Nanobody mutations against an ABM domain-containing protein

A phenylalanine, set in a loop just after a short acidic stretch, was the most distinctive residue of the site on this target, an ABM domain-containing protein from Chloroflexota. Neighboring helices and strands supplied a mix of hydrophobic and charged side chains.

Target sequence: MPQINVLFRVKVKAGREDEFYKLAGEMGRSTRAEDEGCITFTYHRHTRDPNDFFLYEQWRDREALQAHLDRLKEVYGPVSEGDFLPASLMDFWDDVQVDMYNVVD

Starting nanobody sequence: DVQLVESGGGLVQPGGSLRLSCAASGDTKGFNKMGWYRQAPGKQRELVATIRKGGSTNYADSVKGRFTISRDNAKNTVYLQMNSLRPEDTAVYYCNARSWSYFDGTDRYWGQGTLVTVSS

Co-folded model of the target and the binder:
């Protein structure tokens, strides 16, 4: 099963940056501890633009990533029509971009 | 191919109103989010408003209370009602549409832009 490598970029709404910063750290620690098949899951905040974050994540396979997404619904609540992440998380962000990568080794 | 076609731009006096429309066409399942951005000469393109497929909206502070975004999901069309227009609202307005999933990534589409000029 091919490994899943994702760069997840978000722009956080004005005034929510510090709240999201704390949540992103908590999510990272929880995900690495609890989600089987998580290889890497770490949020980063831009050094100058406090609303600009990216998450770099690596999953053993597609099923591991799907299980993570399912657990996010259990923890953070429902996903709105047309979205793929819980509304409570989506509400932090003005923008979301997802890009997939292969490892170069 | 996905195409976005804006309409409704033009010249209007300060305090006036305009309604922009953006119709999407082509082979797509629809869009998670549609929205409007604008770019004044010599400035960076900035967010004006977005609306998700489920109806959730977001507005730039500079337009809150004056602009209203809406969408018709069946027609893949997004609208921007602009009221109480000011000279600083003068810009080219661009329609944007996005589809994304965690496994397929993000695709972004832009319209050609429609000019809005607010001047007496």
């Amino acid at each position: 099963m091919p490994q899943i490598n994702v760069l997840f970029r978000v722009k956080v709404k004005a005034g929510r940056e510090d709240e999201f910063y704390k949540l992103a750290g908590e999510m990272g620690r929880s995900t690495r501890a609890e989600d089987e098949g998580c290889i890497t899951f770490t949020y980063h905040r831009h050094t100058r633009d406090p609303n600009d974050f990216f998450l770099y994540e690596q999953w053993r396979d597609r099923e591991a990533l799907q299980a993570h997404l399912d657990r996010l619904k259990e923890v953070y609540g429902p996903v709105s029509e047309g979205d793929f992440l819980p509304a409570s998380l989506m509400d932090f962000w003005d923008d979301v971009q997802v890009d997939m990568y292969n490892v170069v080794d | 191919d996905v195409q976005l076609v804006e309409s409704g731009g033009g010249l209007v006096q300060p305090g006036g109103s305009l309604r922009l429309s953006c119709a999407a066409s082509g082979d797509t399942k629809g869009f998670n989010k549609m929205g409007w951005y604008r770019q004044a000469p010599g400035k960076q393109r900035e967010l004006v408003a977005t609306i998700r497929k489920g109806g959730s909206t977001n507005y730039a502070d500079s337009v809150k209370g004056r602009f209203t975004i809406s969408r018709d999901n069946a027609k893949n069309t997004v609208y921007l009602q602009m009221n109480s227009l000011r000279p600083e609202d003068t810009a080219v307005y661009y329609c944007n549409a996005r589809s994304w999933s965690y496994f397929d990534g993000t695709d972004r589409y832009w319209g050609q832009g429609t000019l809005v000029t607010v001047s007496s």

Every structure here, and every gain or loss of affinity, was a computational estimate and not a measurement. Residues are numbered sequentially along each chain, without an antibody scheme. All mutations were in the binder, and each mutant was built on and compared with the baseline, the best design up to that point. The first baseline was the starting nanobody, which could not be placed reliably on the target.

F103→Y with G105→W, both in CDR3, decreased predicted affinity. One added a hydroxyl to a hydrophobic ring and the other replaced flexible glycine with a bulky indole. The placement stayed uncertain, so no contact could explain the loss.

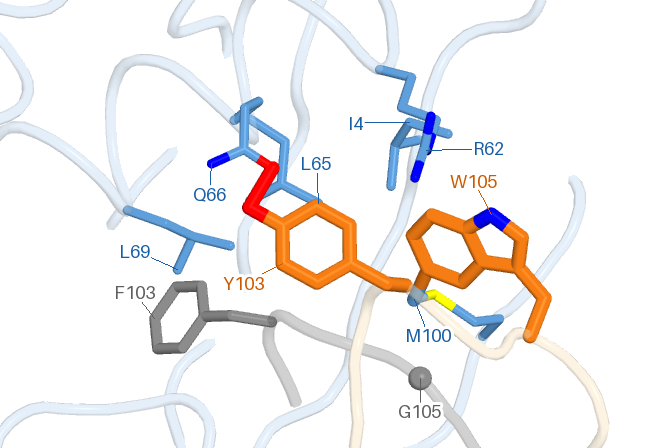
F103→Y and G105→W near target R62, L65, L69 and M100, with the old binder overlaid on the new pose, old side chains gray, new ones orange and target residues blue. Each close-up shows one of several predicted models, with close polar atoms joined by dashes; some don't hold up in repeat predictions, and the text doesn't count them.

K53→H in CDR2 and G105→V in CDR3 were computed to be unfavorable together. The pair largely removed a positive charge and put a branched side chain where glycine had allowed free turning. No dependable binding geometry emerged.

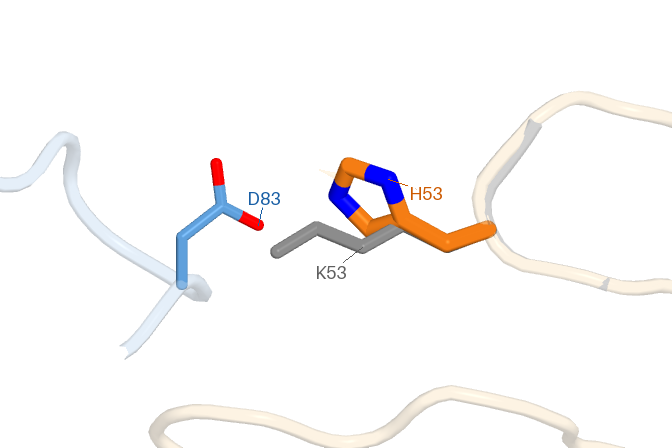
K53→H beside target D83, with the old binder laid over the new pose.

The mutant carrying N58→L in CDR2 and F103→M in CDR3 came out behind in the prediction. An amide and an aromatic ring had given way to flexible hydrophobic chains, whose contacts could not be assigned.

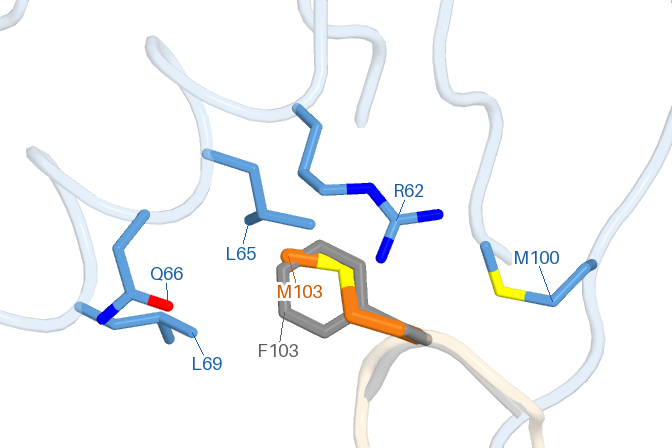
F103→M among target R62, L65, Q66, L69 and M100.

With R52→W in CDR2 and T106→F in CDR3, predicted affinity was lower. Trading a charge and a hydroxyl for large rings added hydrophobic surface without settling the nanobody in place.

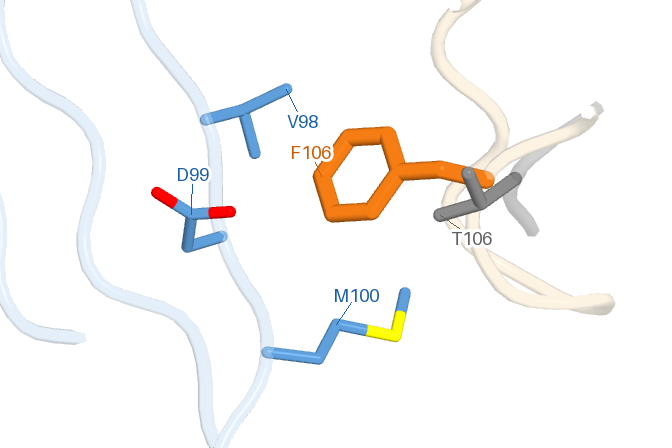
T106→F by target V98, D99 and M100, with the old binder superimposed on the new pose.

S101→D, Y102→A and F103→L were jointly disfavored by the calculation. This stretch of CDR3 gained a negative charge and lost adjacent aromatic rings, and its position on the target remained unclear.

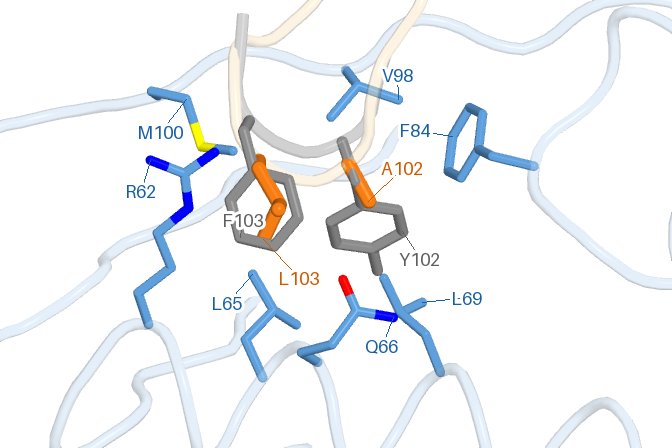
Y102→A and F103→L with target L65, L69, F84 and V98.

Combining K53→S in CDR2 with Y102→M and G105→Y in CDR3 lowered predicted affinity. CDR2 lost a charge, while CDR3 gave up a tyrosine at one position and gained one at another. The model was too uncertain to show which mattered.

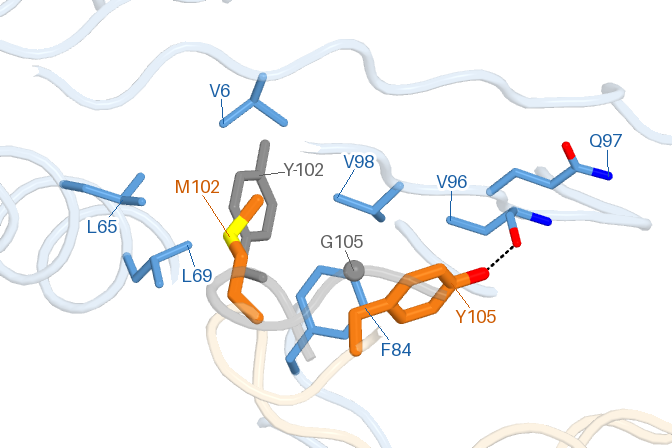
Y102→M and G105→Y near target V6, L65, F84 and V98.

For F103→L with G105→T, predicted affinity decreased. CDR3 lost a flat ring and probably some backbone freedom, but no reliable contacts were available to account for the result.

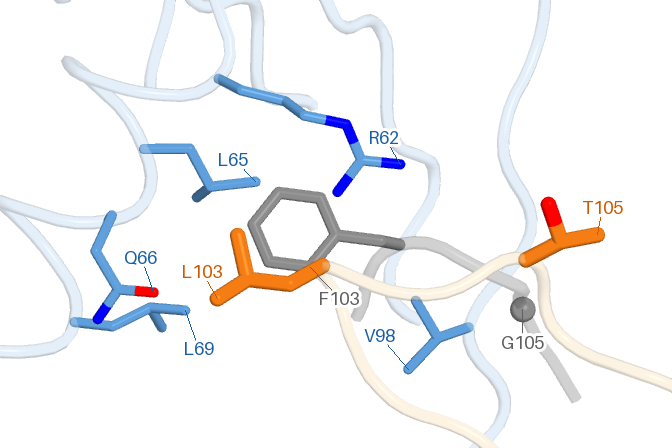
F103→L and G105→T beside target R62, L65, Q66, L69 and V98.

N32→V in CDR1, together with S101→M and T106→W in CDR3, was computed to be unfavorable. Each mutation replaced a small polar side chain with a more hydrophobic one, but there was no trustworthy interface to inspect.

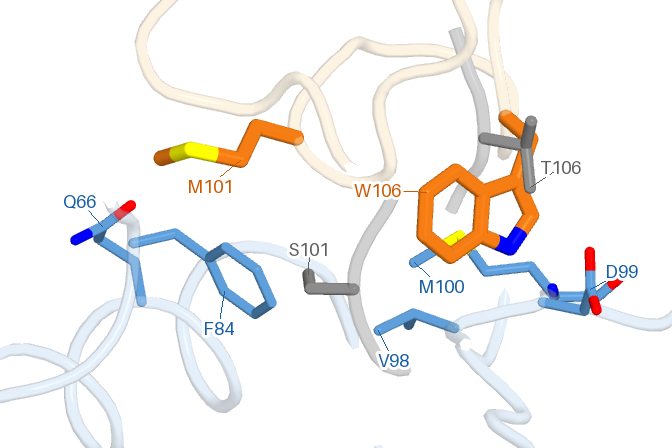
S101→M and T106→W near target Q66, F84, V98 and M100, with the old binder overlaid on the new pose.

R98→W and G105→W came out behind in the prediction. They removed a positive charge and loaded CDR3 with indole rings, leaving the nanobody's orientation unresolved.

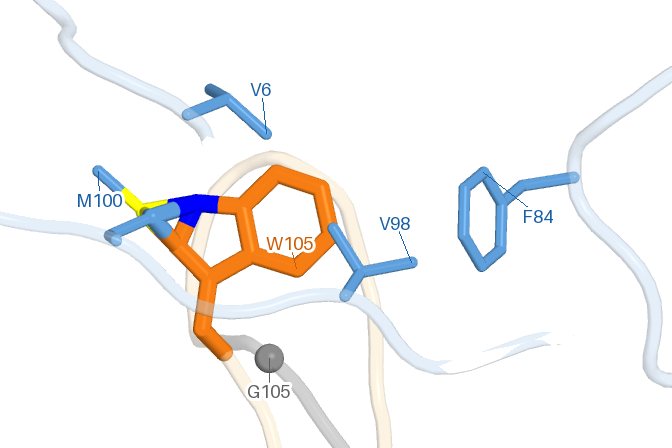
G105→W with target V6, F84, V98 and M100.

Pairing N32→V in CDR1 with S101→L in CDR3 gave lower predicted affinity. Both side chains lost the ability to form hydrogen bonds, although the uncertain model could not show whether that was the cause.

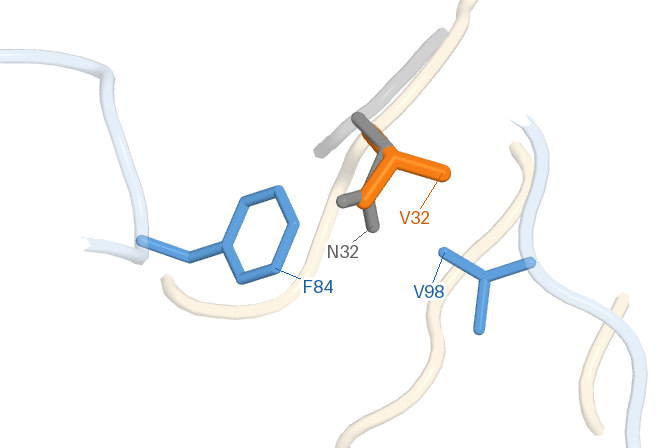
N32→V with target F84 and V98, the old binder superimposed on the new pose.

N32→D in CDR1 and Y102→G in CDR3 were disfavored by the calculation. An amide became an acid and an aromatic side chain disappeared. Contacts again could not be assigned, and the starting sequence remained the baseline.

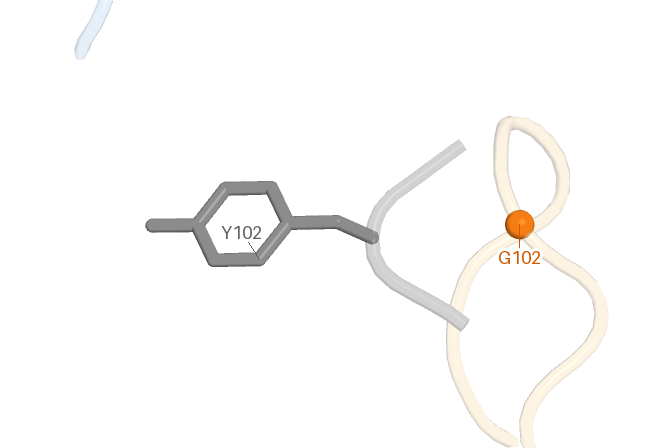
Y102→G, with the old binder laid over the new pose and no target residue near enough to draw.

G54→A in CDR2 with R98→Q in CDR3 increased predicted affinity greatly, and this mutant became the baseline. The nanobody now had a defined position, in which A54 only grazed target S80 and E81, and Q98 lay lightly against target D95 and V96. Such faint contacts did not explain so large a gain. Alanine may have restrained CDR2, or the shorter, neutral glutamine may have let CDR3 fit beside the target strand more easily than arginine or tryptophan did. Neither mutation was tested alone.

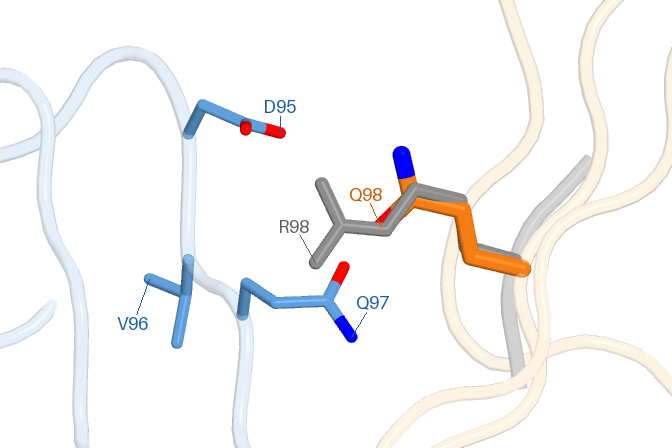
R98→Q beside target D95, V96 and Q97.

G30→R in CDR1 and S99→T in CDR3 were computed to be favorable, and both were carried forward. Neither position made a lasting contact with the target before or after. The benefit may have been indirect, through loop shape or through added positive charge facing an acidic site.

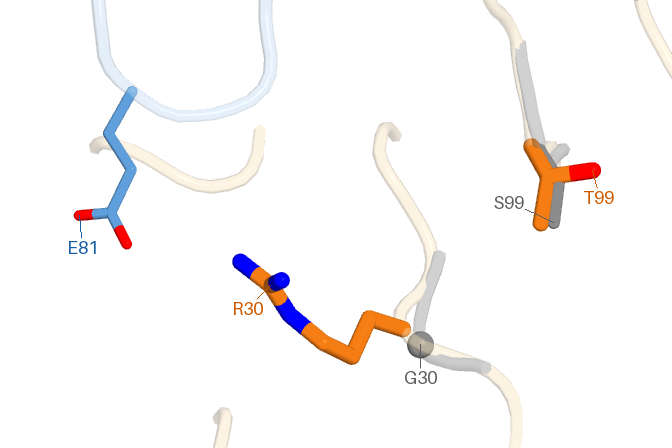
G30→R and S99→T with target E81.

With R52→K in CDR2 and F103→W in CDR3, predicted affinity was far lower, and the baseline stood. R52 had rested against target D83 and M90 and formed salt bridges with D83 and D91, whereas lysine kept only the bridge to D83. F103 had packed against R62, L65 and L69 of a target helix, and tryptophan exchanged L69 for the polar Q66. Binder K53 also lost its packing against target E81. Lysine's compact amine probably could not span the acids as arginine's broad guanidinium had, and the indole may have fitted the helix less well, but the loss could not be divided between them.

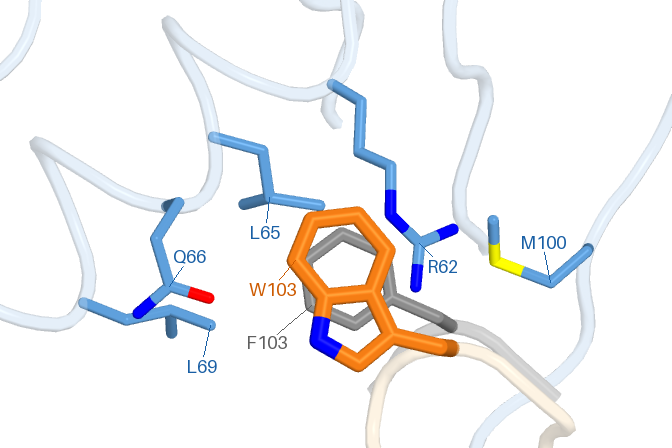
F103→W among target R62, L65, Q66, L69 and M100.

K53→D in CDR2 with S101→G in CDR3 decreased predicted affinity, and neither was kept. K53 had lain along target E81 and G82, while aspartate reached only G82. S101 had brushed target V98, and glycine made similarly marginal contact with F84 and V98. A short acid near target E81 and D83 plausibly brought repulsion as well as less packing, and glycine may have loosened CDR3.

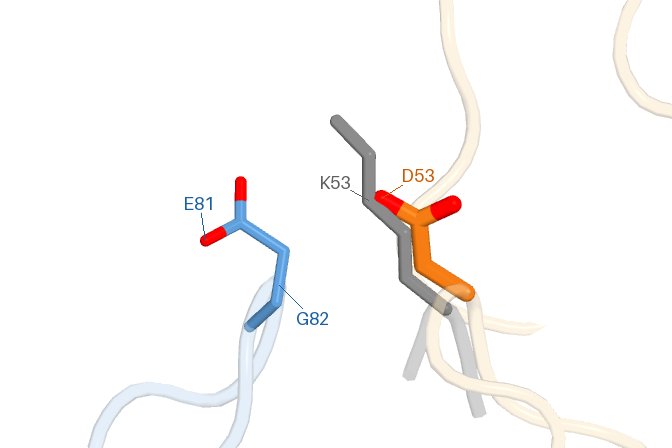
K53→D next to target E81 and G82.

K29→P in CDR1, K53→Y in CDR2 and W100→N in CDR3 came out ahead in the prediction, and all were retained. Position 29 had no persistent target contact in either form. Y53 covered target E81 and G82 as lysine had, suggesting that reach mattered more there than positive charge. W100 had hydrogen-bonded to the backbone of target G82 and packed against F84 and M90, and asparagine kept only the F84 contact. Elsewhere, binder Q98 gained a hydrogen bond to the backbone of target V96, while binder R52 stopped packing against target D83. The smaller residue at 100 may have let CDR3 settle against the strand, and proline may have stiffened CDR1, but the contacts did not clearly explain the gain.

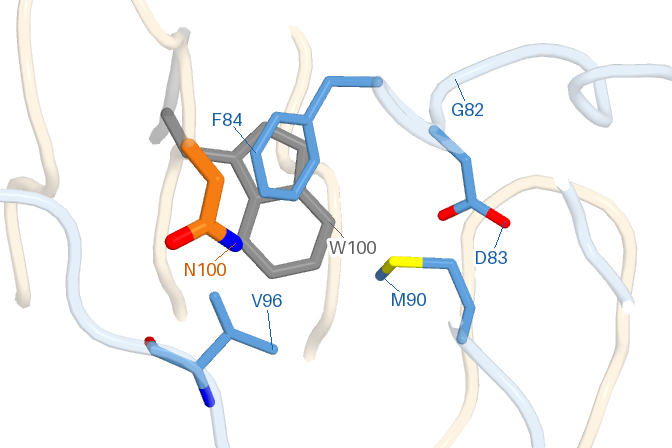
W100→N with target G82, D83, F84, M90 and V96.

That mutant was the best design overall, with far higher predicted affinity than the start and a confidently modelled interface. It carried K29→P, G30→R, K53→Y, G54→A, R98→Q, S99→T and W100→N.

Final nanobody sequence: DVQLVESGGGLVQPGGSLRLSCAASGDTPRFNKMGWYRQAPGKQRELVATIRYAGSTNYADSVKGRFTISRDNAKNTVYLQMNSLRPEDTAVYYCNAQTNSYFDGTDRYWGQGTLVTVSS

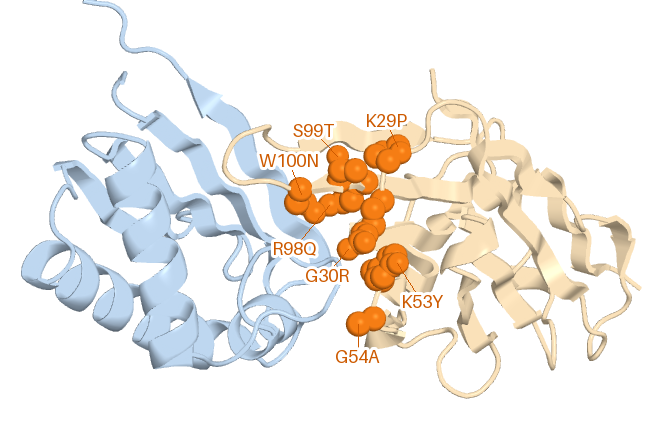
The final complex, with the target pale blue, the binder pale orange and side chains that differ from the start as orange spheres.

The predictions favored an aromatic pair in CDR3 for the hydrophobic part of the site. Binder Y102 nestled among target V6, F8, L65, L69, F84 and L85 and hydrogen-bonded to E57, a setting suited to a ring with a polar tip. Binder F103 covered target R62, L65 and L69, and the modest N100 sufficed against target F84.

Along the target strand, the favored design used polar side chains. Binder Q98 hydrogen-bonded to the backbone of target V96, and binder T106 paired with the backbone of target V98. Binder K33 and R108 formed salt bridges with target D95, and binder N58 hydrogen-bonded to target D94. At the acidic loop, binder R52 formed a salt bridge with target D83, binder N32 hydrogen-bonded to the backbone of target G82, and position 53 suited a side chain long enough to lie across E81 and G82.

The predictions also favored keeping binder A54 and Q98 together, as the pair that first gave a defined interface. They argued against an acid at 53, replacing R52, Y102 or F103, enlarging G105, and making the polar contact positions hydrophobic. Those cautions all came from combined mutations, many made before the nanobody could be placed, so they remained tentative for any single position.